# An antibody Fv against a DeoR family transcriptional regulator

The target, a DeoR family transcriptional regulator from a Chloroflexota bacterium: MNFIHEQFRERTSATDIRRRHLVLDLTSASTPVPIGSVRRISPRMAEAYAGKSDKTIQRDLNELERMDLIERLPKGVQVRRERLRAFLPGRRPA

The starting Fv, numbered sequentially along each chain: VH: EVQLVESGGGLVQPGGSLRLSCAASGYTDDYSKVHWVRQAPGKGLEWVGYNWADDGFTNYNEKFKGRFTISSDKSKNTAYLQMNSLRAEDTAVYYCSRTDSRTGELYWGQGTLVTVSS VL: DIQMTQSPSSLSASVGDRVTITCRASQAISTSLAWYQQKPGKAPKLLIYSASSLQTGVPSRFSGSGSGTDFTLTISSLQPEDFATYYCQEHFSRRYTFGQGTKVEIK

Predicted starting complex, target first:
């Protein structure tokens, strides 16, 4: 079972789904994502944030940080990979 | 220019109470995380706690839990540190620090001195 | 909670010297370690975050390294404005624990 899916198991609202997708899509980035770029990191995030204010993004990032899934750094937001490494699908030894 | 200004420090007797303020100017950020950090004279930095300006979610250094309360007033762009049951060892310069929720940039105030003495 | 221990507590150095300060965490914190500089009467200034990432506007003579429990701040050629107290801080836990500080003095 994926660690991210476990953190969202009982979180089924449209907002919870958006937040789960955001964290999943952020795991593809190898470096911190500038906060101004978050809404455009993937086609589904661009769609999910269409017509929504920057306040919605800021609330989502705050909740993900409280869940200890991401960290805000001076260069942007980054997934806490040390929490996810053992649970990432398709991970191989080497 | 972004500035954080702490205020409300002063001399207070043991057992007393004091409320510190941290006013931000040069930007408005309802979603920032506001930290309080203190430094006793001649000593190192000690984290007190933080609060999210948006909804008031707080987290405290266990050492201060029950005596100190962190809060925010978004309409005034100001965070507060309420200190109760003050002790001599609470004598320190108290700093606030904010992380900009849009850029990740870190800002510090200049500090306010609290002296707990008879 | 995570304890942060700096070494040495103080040191004396001359302009031009290479200065190394260490910080040890009581448990593994990955690379979630910041370094601050503080001069008397002033607020702390962030130098390094994420163990080795240099904050904007900080001179390149400052560098950081380490992961897990052992971390190092290096000043490659000490300048007059670098005489200050230096603190490490973990940003791994939601406690943001500081080390006790290292005072770098002129001599």
């Amino acid at each position: 079972m994926n660690f991210i899916h476990e953190q969202f198991r009982e979180r089924t609202s449209a907002t919870d789904i958006r937040r789960r997708h955001l964290v999943l899509d952020l795991t593809s980035a190898s470096t911190p994502v500038p906060i101004g770029s978050v809404r455009r990191i993937s086609p589904r995030m661009a769609e999910a944030y269409a017509g929504k204010s920057d306040k919605t993004i800021q609330r989502d990032l705050n909740e993900l940080e409280r869940m200890d899934l991401i960290e805000r750094l001076p260069k942007g937001v980054q997934v806490r990979r040390e929490r996810l490494r053992a649970f990432l699908p398709g991970r191989r030894p080497a | 220019e972004v500035q954080l200004v702490e205020s409300g420090g002063g001399l207070v007797q043991p057992g007393g109470s004091l409320r510190l303020s941290c006013a931000a100017s040069g930007y408005t950020d309802d979603y920032s995380k506001v930290h309080w950090v203190r430094q006793a004279p001649g000593k190192g930095l000690e984290w007190v706690g933080y609060n999210w300006a948006d909804d008031g979610f707080t987290n405290y250094n266990e050492k201060f839990k029950g005596r100190f309360t962190i809060s925010s007033d978004k309409s005034k762009n100001t965070a507060y540190l309420q200190m109760n049951s003050l002790r001599a060892e609470d004598t320190a310069v108290y700093y606030c620090s904010r992380t900009d929720s849009r850029t990740g940039e870190l800002y510090w105030g200049q500090g306010t001195l609290v002296t707990v003495s008879s | 909670d995570i304890q942060m221990t700096q070494s040495p507590s103080s040191l004396s150095a001359s302009v031009g010297d290479r200065v190394t300060i260490t910080c040890r965490a009581s448990q593994a914190i990955s690379t979630s370690l910041a370094w601050y500089q503080q001069k008397p009467g002033k607020a702390p200034k962030l130098l390094i975050y994420s163990a080795s990432s240099l904050q904007t506007g900080v001179p390149s003579r400052f560098s950081g390294s380490g992961s897990g429990t052992d971390f190092t701040l290096t000043i490659s050629s000490l300048q007059p404005e670098d005489f200050a107290t230096y603190y490490c801080q973990e940003h791994f836990s939601r406690r943001y624990t500081f080390g006790q500080g290292t005072k770098v003095e002129i001599k």

All structures and binding effects described here came from computation, not measurement.

## CDR-H3 and its neighbors

The first trial paired heavy-chain S101R with light-chain S50D. Ser101 had made a backbone hydrogen bond to the target's Arg72, while Ser50 only grazed its Leu73. The variant's predicted hold on the target was far weaker, and the starting design remained the current lead. No reliable pose emerged, though an arginine beside the target's Arg72 may have been repelled.

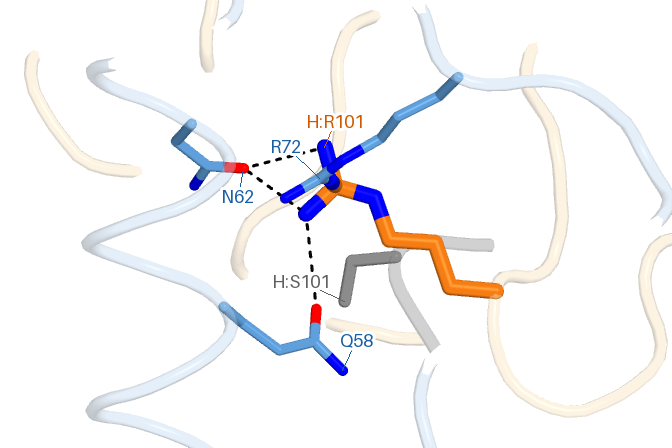
Heavy-chain S101R near target Gln58, Asn62 and Arg72, with the old side chain gray, the new one orange and target residues blue. In every panel, a dashed line is a polar contact in that particular model; the text counts only contacts that most of the models share.

Next came heavy-chain D55K/R102W with light-chain F92W. Asp55 had formed a salt bridge with target Arg66, Arg102 had brushed target Ile35 and Gln58, and Phe92 had lain against target Glu82, its backbone bonded to Arg80. The computed effect on binding was favorable, and this became the current lead. Trp102 covered the target's Ile35, Gly36, Asp54 and Gln58, and Trp92 added packing on its Arg80. Lys55 paired with target Glu63 but sat close to the like-charged Arg66. The extra buried surface may have helped, though no swap could be credited alone.

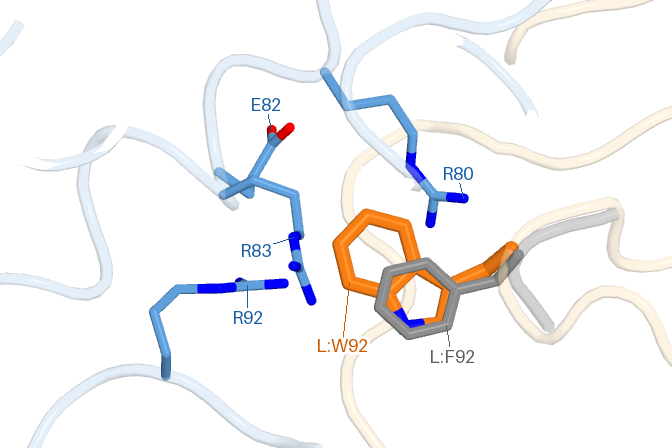
Light-chain F92W among target Arg80, Glu82, Arg83 and Arg92.

Heavy-chain T99M was then combined with light-chain Q55V. Thr99 had no lasting target contact, and Gln55 just reached target Pro74. Predicted binding improved, and both swaps were carried forward. Met99 settled against the target's Leu73 and Pro74, a nonpolar patch suited to its flexible, greasy side chain. Val55 made no steady contact, so methionine seemed the likelier contributor.

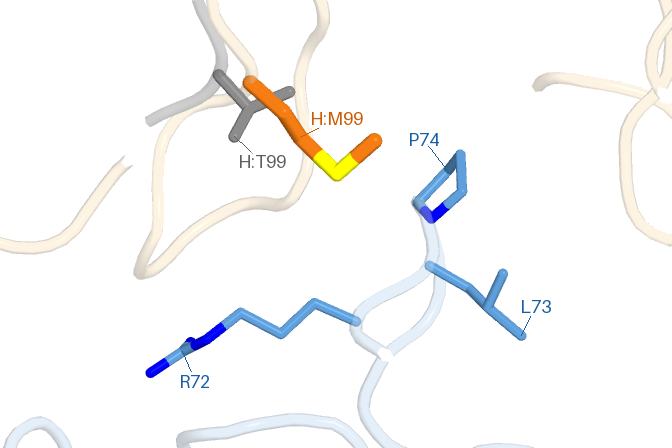
Heavy-chain T99M beside target Arg72, Leu73 and Pro74.

## Polar contacts around Gln58, Glu65 and Arg72 of the target

Heavy-chain S101K came with light-chain Y49K/R94Y. Ser101 had hydrogen-bonded to target Gln58 and Arg72, Tyr49 had rested on target Leu73 and Pro74, and Arg94 had bonded to the target backbone at Glu65 and Arg66. These swaps left a much weaker predicted binder, with no trustworthy pose. Each was suspect: a positive charge near target Arg72, another on a nonpolar patch, and the loss of an arginine well suited to backbone carbonyls.

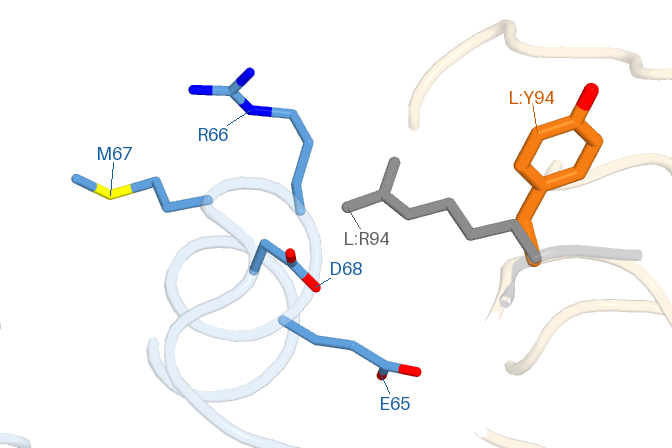
Light-chain R94Y, laid onto the earlier design's pose, near target Glu65, Arg66, Met67 and Asp68.

In heavy-chain K33N/T103L, Lys33 had been salt-bridged to target Glu65, and Thr103 had skimmed target Pro74. This variant was modelled to bind far more weakly than the current lead. Asn33 hardly reached the glutamate, Leu103 found no partner, and heavy-chain Trp52 and Asp54 lost their contacts with target Asn62. Removing the salt bridge plausibly loosened the whole region.

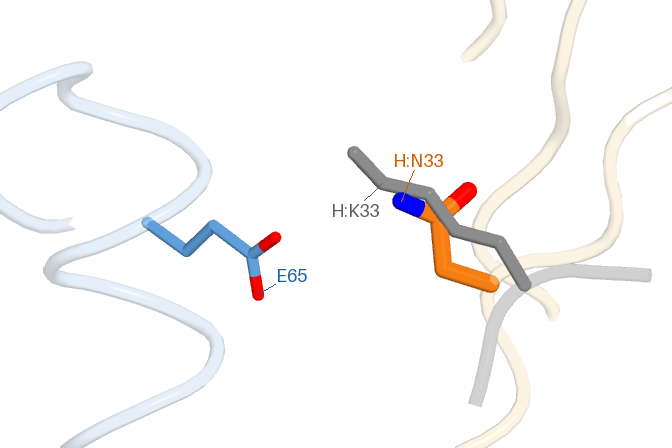
Heavy-chain K33N opposite target Glu65.

Heavy-chain S101E and light-chain W92F altered the serine bonded to target Gln58 and Arg72 and the tryptophan lying on target Arg80 and Glu82. The variant was expected to bind less avidly than the current lead. Glu101 kept the backbone bond to target Arg72 and gained a bond to Asn62, but formed no salt bridge, and Phe92 lost the packing on target Arg80. Heavy-chain Tyr31 came away from target Lys55, Gln58 and Asn62, perhaps displaced by the glutamate.

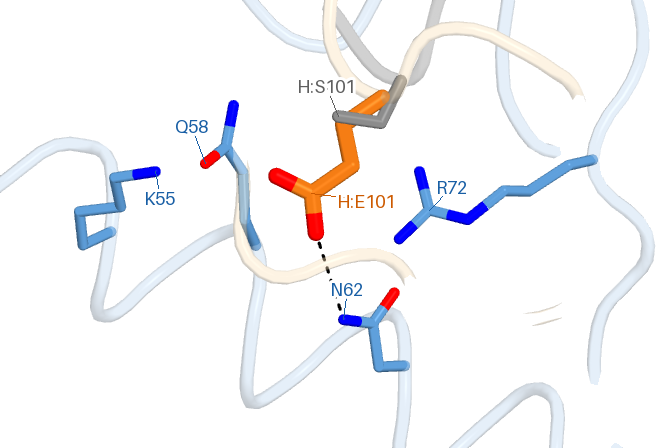
Heavy-chain S101E among target Lys55, Gln58, Asn62 and Arg72.

## Light-chain Tyr49 and heavy-chain Tyr31

Light-chain S32L/Y49F/W92M replaced a serine at the edge of target Glu71, the tyrosine on target Leu73 and Pro74, and the tryptophan on target Arg80 and Glu82. The computed hold on the target was much weaker. Without a dependable pose, the contacts could not explain why.

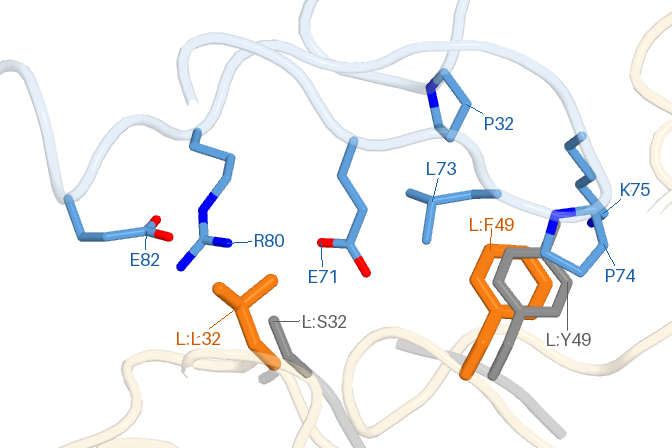
Light-chain Y49F/S32L near target Glu71, Leu73, Pro74, Lys75 and Arg80.

Light-chain Y49F was also tried with heavy-chain Y31N/T103R. Tyr31 had packed on target Lys55 and Gln58, its backbone bonded to Asn62, while Thr103 and Tyr49 bordered target Pro74. The predicted effect was detrimental. Phe49 kept the tyrosine's packing and added target Lys75, and Arg103 made no steady contact. Asn31 shifted to target Arg72, and heavy-chain Ser101 lost its bonds to target Gln58, suggesting that the tyrosine had helped organize this corner.

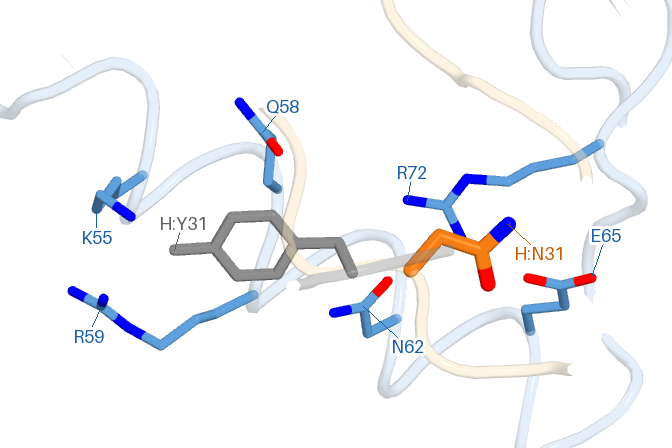
Heavy-chain Y31N near target Lys55, Gln58, Arg59, Asn62 and Arg72.

Heavy-chain Y31F/G104S with light-chain Y49W changed both tyrosines again, plus a glycine in glancing contact with target Leu73 and Pro74. Modelled binding deteriorated sharply. Trp49 spread onto target Pro32 and Lys75, and Ser104 bonded to the backbone of target Leu73. However, Phe31 kept only its backbone bond, and heavy-chain Asp54, Lys55 and Ser101 all lost polar contacts. Gains on one side may have pulled the other out of register.

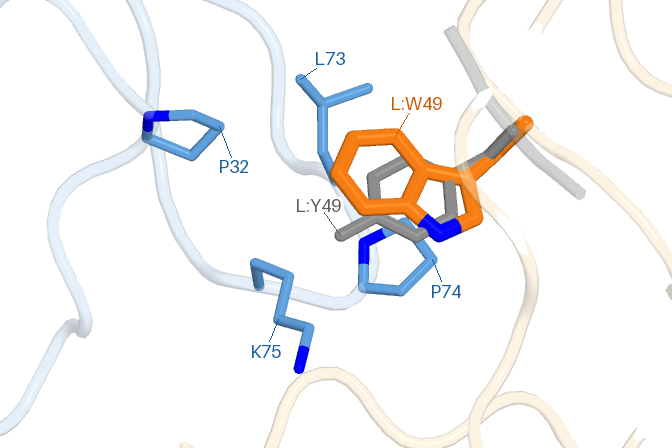
Light-chain Y49W against target Pro32, Leu73, Pro74 and Lys75.

## CDR-H2 and the flanking loops

In heavy-chain W52R/K55D, Trp52 had lain across target Asn62, Glu65 and Arg66, while Lys55 had paired with target Glu63 beside Arg66. Swapping these in gave a stronger predicted binder, which became the current lead. Arg52 hydrogen-bonded to the side chain and backbone of target Asn62 and formed a salt bridge with Glu65, despite lying near Arg72. The restored Asp55 paired with target Arg66, and heavy-chain Asp54 gained a salt bridge to target Arg59. Better charge matching along this helix was the likely reason.

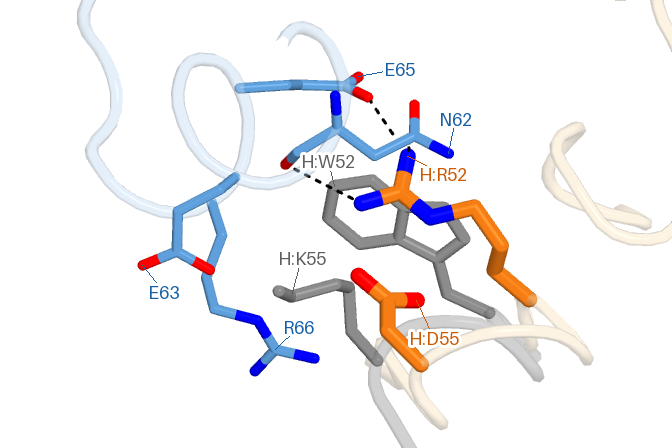
Heavy-chain W52R/K55D facing target Asn62, Glu63, Glu65 and Arg66.

Heavy-chain W102R and light-chain W92F reverted the tryptophans, which had covered target Ile35, Gly36 and Asp54, and target Glu82 and Arg83, respectively. This variant was computed to bind about as strongly as the current lead, which was retained. Arg102 made only slight contact, and Phe92 still met target Arg80 and Glu82. The larger rings were apparently dispensable in this background.

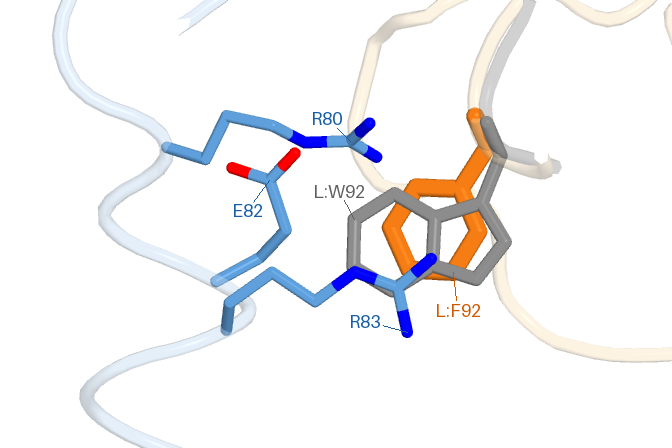
Light-chain W92F beside target Arg80, Glu82 and Arg83.

Light-chain S30D/H91Y replaced a serine resting on target Glu82 and a histidine hydrogen-bonded to target Glu71. The variant was expected to bind far less avidly than the current lead. It had no convincing pose; repulsion at Asp30 and crowding by Tyr91 were both possible causes.

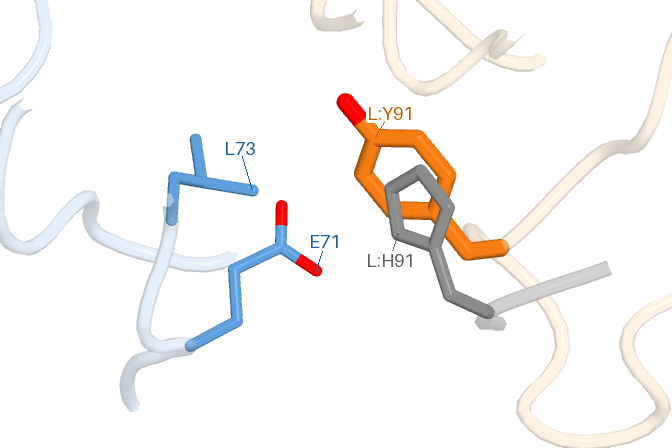
Light-chain H91Y near target Glu71 and Leu73.

In heavy-chain G56D/F57W, Gly56 had grazed target Arg66, and Phe57 had packed on target Glu65 and Arg66. The predicted hold was essentially unchanged, so neither swap was kept. Trp57 covered the same residues and Asp56 formed no salt bridge, leaving little apparent gain.

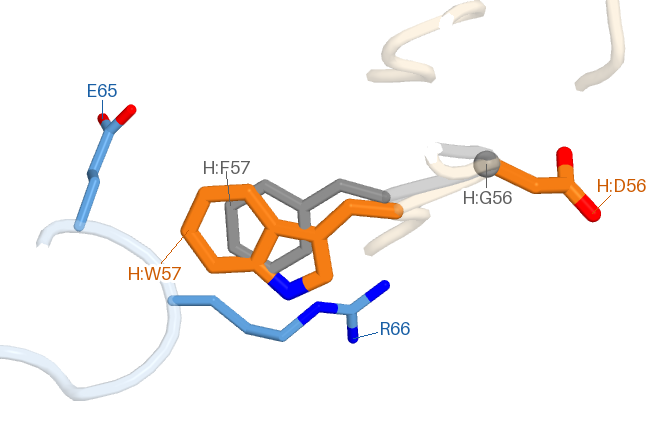
Heavy-chain G56D/F57W beside target Glu65 and Arg66.

## Aromatic packing and the rim

Heavy-chain Y31L was joined by light-chain Y49L/W92Y. Tyr31 had packed on target Lys55 and Gln58 and bonded to Arg59 and Asn62. Tyr49 had covered target Leu73 and Pro74, and Trp92 target Glu82 and Arg83. The computed effect was strongly detrimental. Leu31 still packed but could not bond to target Arg59, Leu49 lost target Leu73, and Tyr92 kept only its backbone bond to target Arg80. These losses probably added up.

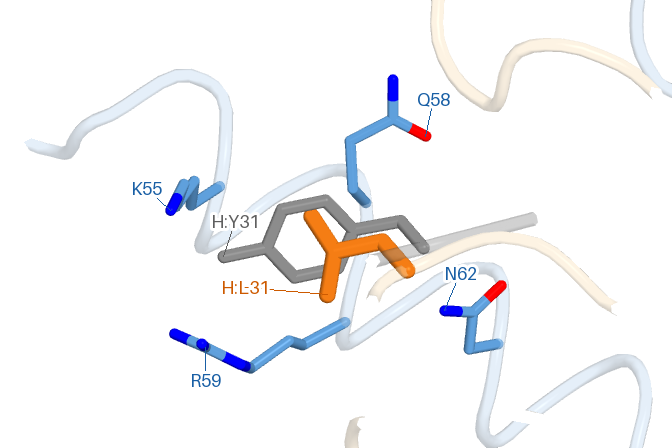
Heavy-chain Y31L among target Lys55, Gln58, Arg59 and Asn62.

Heavy-chain W102P/G104Y changed the tryptophan on target Ile35, Gly36 and Asp54 and the glycine near target Pro74. Predicted binding deteriorated greatly. Pro102 made no lasting contact, and although Tyr104 reached target Pro74 and Lys75, heavy-chain Tyr31 and Asp55 lost their backbone bonds to the target. Since arginine had been tolerated at 102, a distorted loop seemed likelier than lost packing alone.

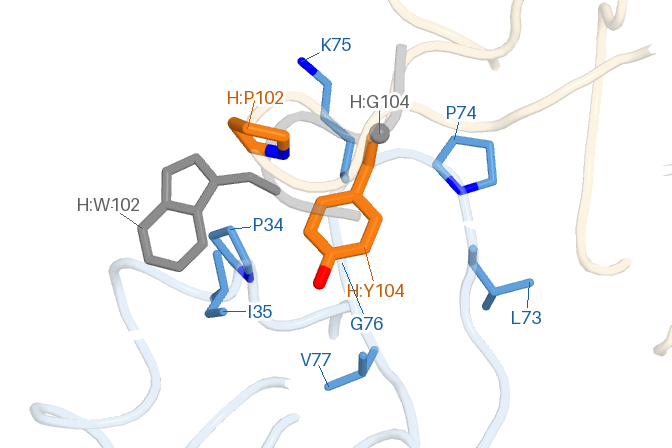
Heavy-chain W102P/G104Y near target Ile35, Leu73, Pro74 and Lys75.

Light-chain S30D/V55Q changed the serine on target Glu82 and a valine with no steady contact. The swaps left a roughly equal predicted binder and were not adopted. Asp30 sat against the like-charged glutamate, and Gln55 packed on target Pro74. Unless the two effects cancelled, this pointed to H91Y as the trouble in the earlier S30D pairing.

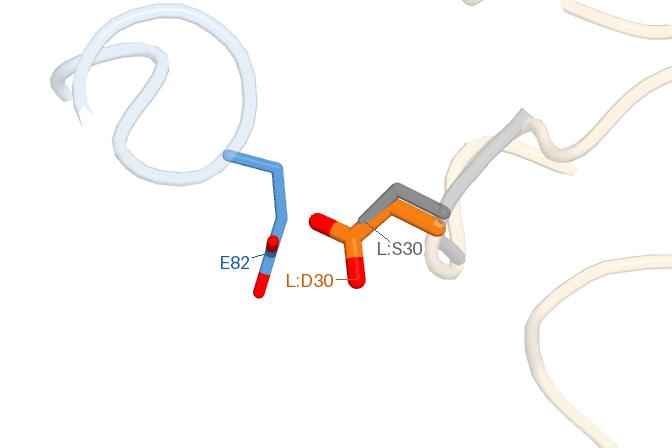
Light-chain S30D next to target Glu82.

Heavy-chain S101H/W102N came with light-chain S30Y. Ser101 had made backbone bonds to target Gln58 and Arg72, Trp102 had covered the target's Ile35 patch, and Ser30 had touched target Glu82. This variant was modelled to bind about as strongly as the current lead, which stayed. His101 traded the bonds for packing on target Arg72, Asn102 only brushed target Ile35, and Tyr30 lay on target Glu82. Position 101 could evidently accommodate a larger, mostly neutral residue.

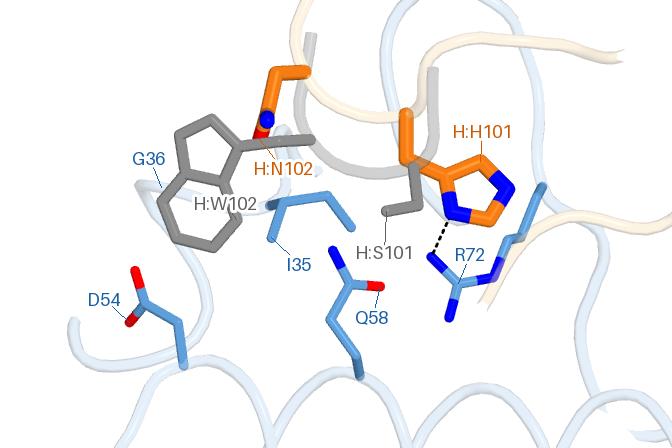
Heavy-chain S101H/W102N near target Ile35, Gly36, Asp54, Gln58 and Arg72.

## What this target wants from a binder

The best design overall carried heavy-chain W52R/T99M/R102W and light-chain Q55V/F92W. It had a confidently modelled interface and was predicted to bind far better than the start.

Its sequence: VH: EVQLVESGGGLVQPGGSLRLSCAASGYTDDYSKVHWVRQAPGKGLEWVGYNRADDGFTNYNEKFKGRFTISSDKSKNTAYLQMNSLRAEDTAVYYCSRMDSWTGELYWGQGTLVTVSS VL: DIQMTQSPSSLSASVGDRVTITCRASQAISTSLAWYQQKPGKAPKLLIYSASSLVTGVPSRFSGSGSGTDFTLTISSLQPEDFATYYCQEHWSRRYTFGQGTKVEIK

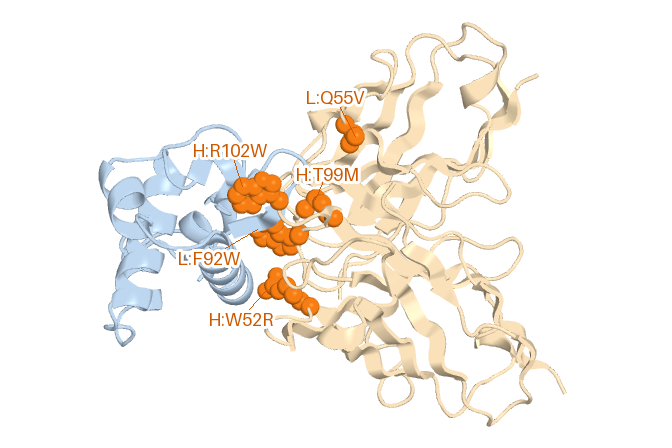
The final complex, with the target pale blue, the binder pale orange and side chains that differ from the start shown as orange spheres.

The predictions favored matched charges along the target helix from Arg59 to Arg66: heavy-chain Lys33 and Arg52 for target Glu65, and heavy-chain Asp54 and Asp55 for target Arg59 and Arg66. Heavy-chain Tyr31 supplied both packing and hydrogen bonding there, with an aromatic at heavy-chain 57 alongside. The target's Leu73 and Pro74 suited nonpolar cover from heavy-chain Met99 and light-chain Tyr49. Light-chain His91 and Arg94 provided hydrogen bonds to target Glu71 and the backbone at Glu65 and Arg66. Light-chain 92 took tryptophan or phenylalanine, while light-chain 30 and heavy-chain 102 were fairly permissive.

The predictions disfavored charged residues at heavy-chain 101, especially positive ones, proline at 102, and replacement of Gly104. Every variant lacking heavy-chain Tyr31 or Lys33, or light-chain Tyr49, His91 or Arg94, also fared worse. Because swaps always came in groups, these remain inferences about individual positions.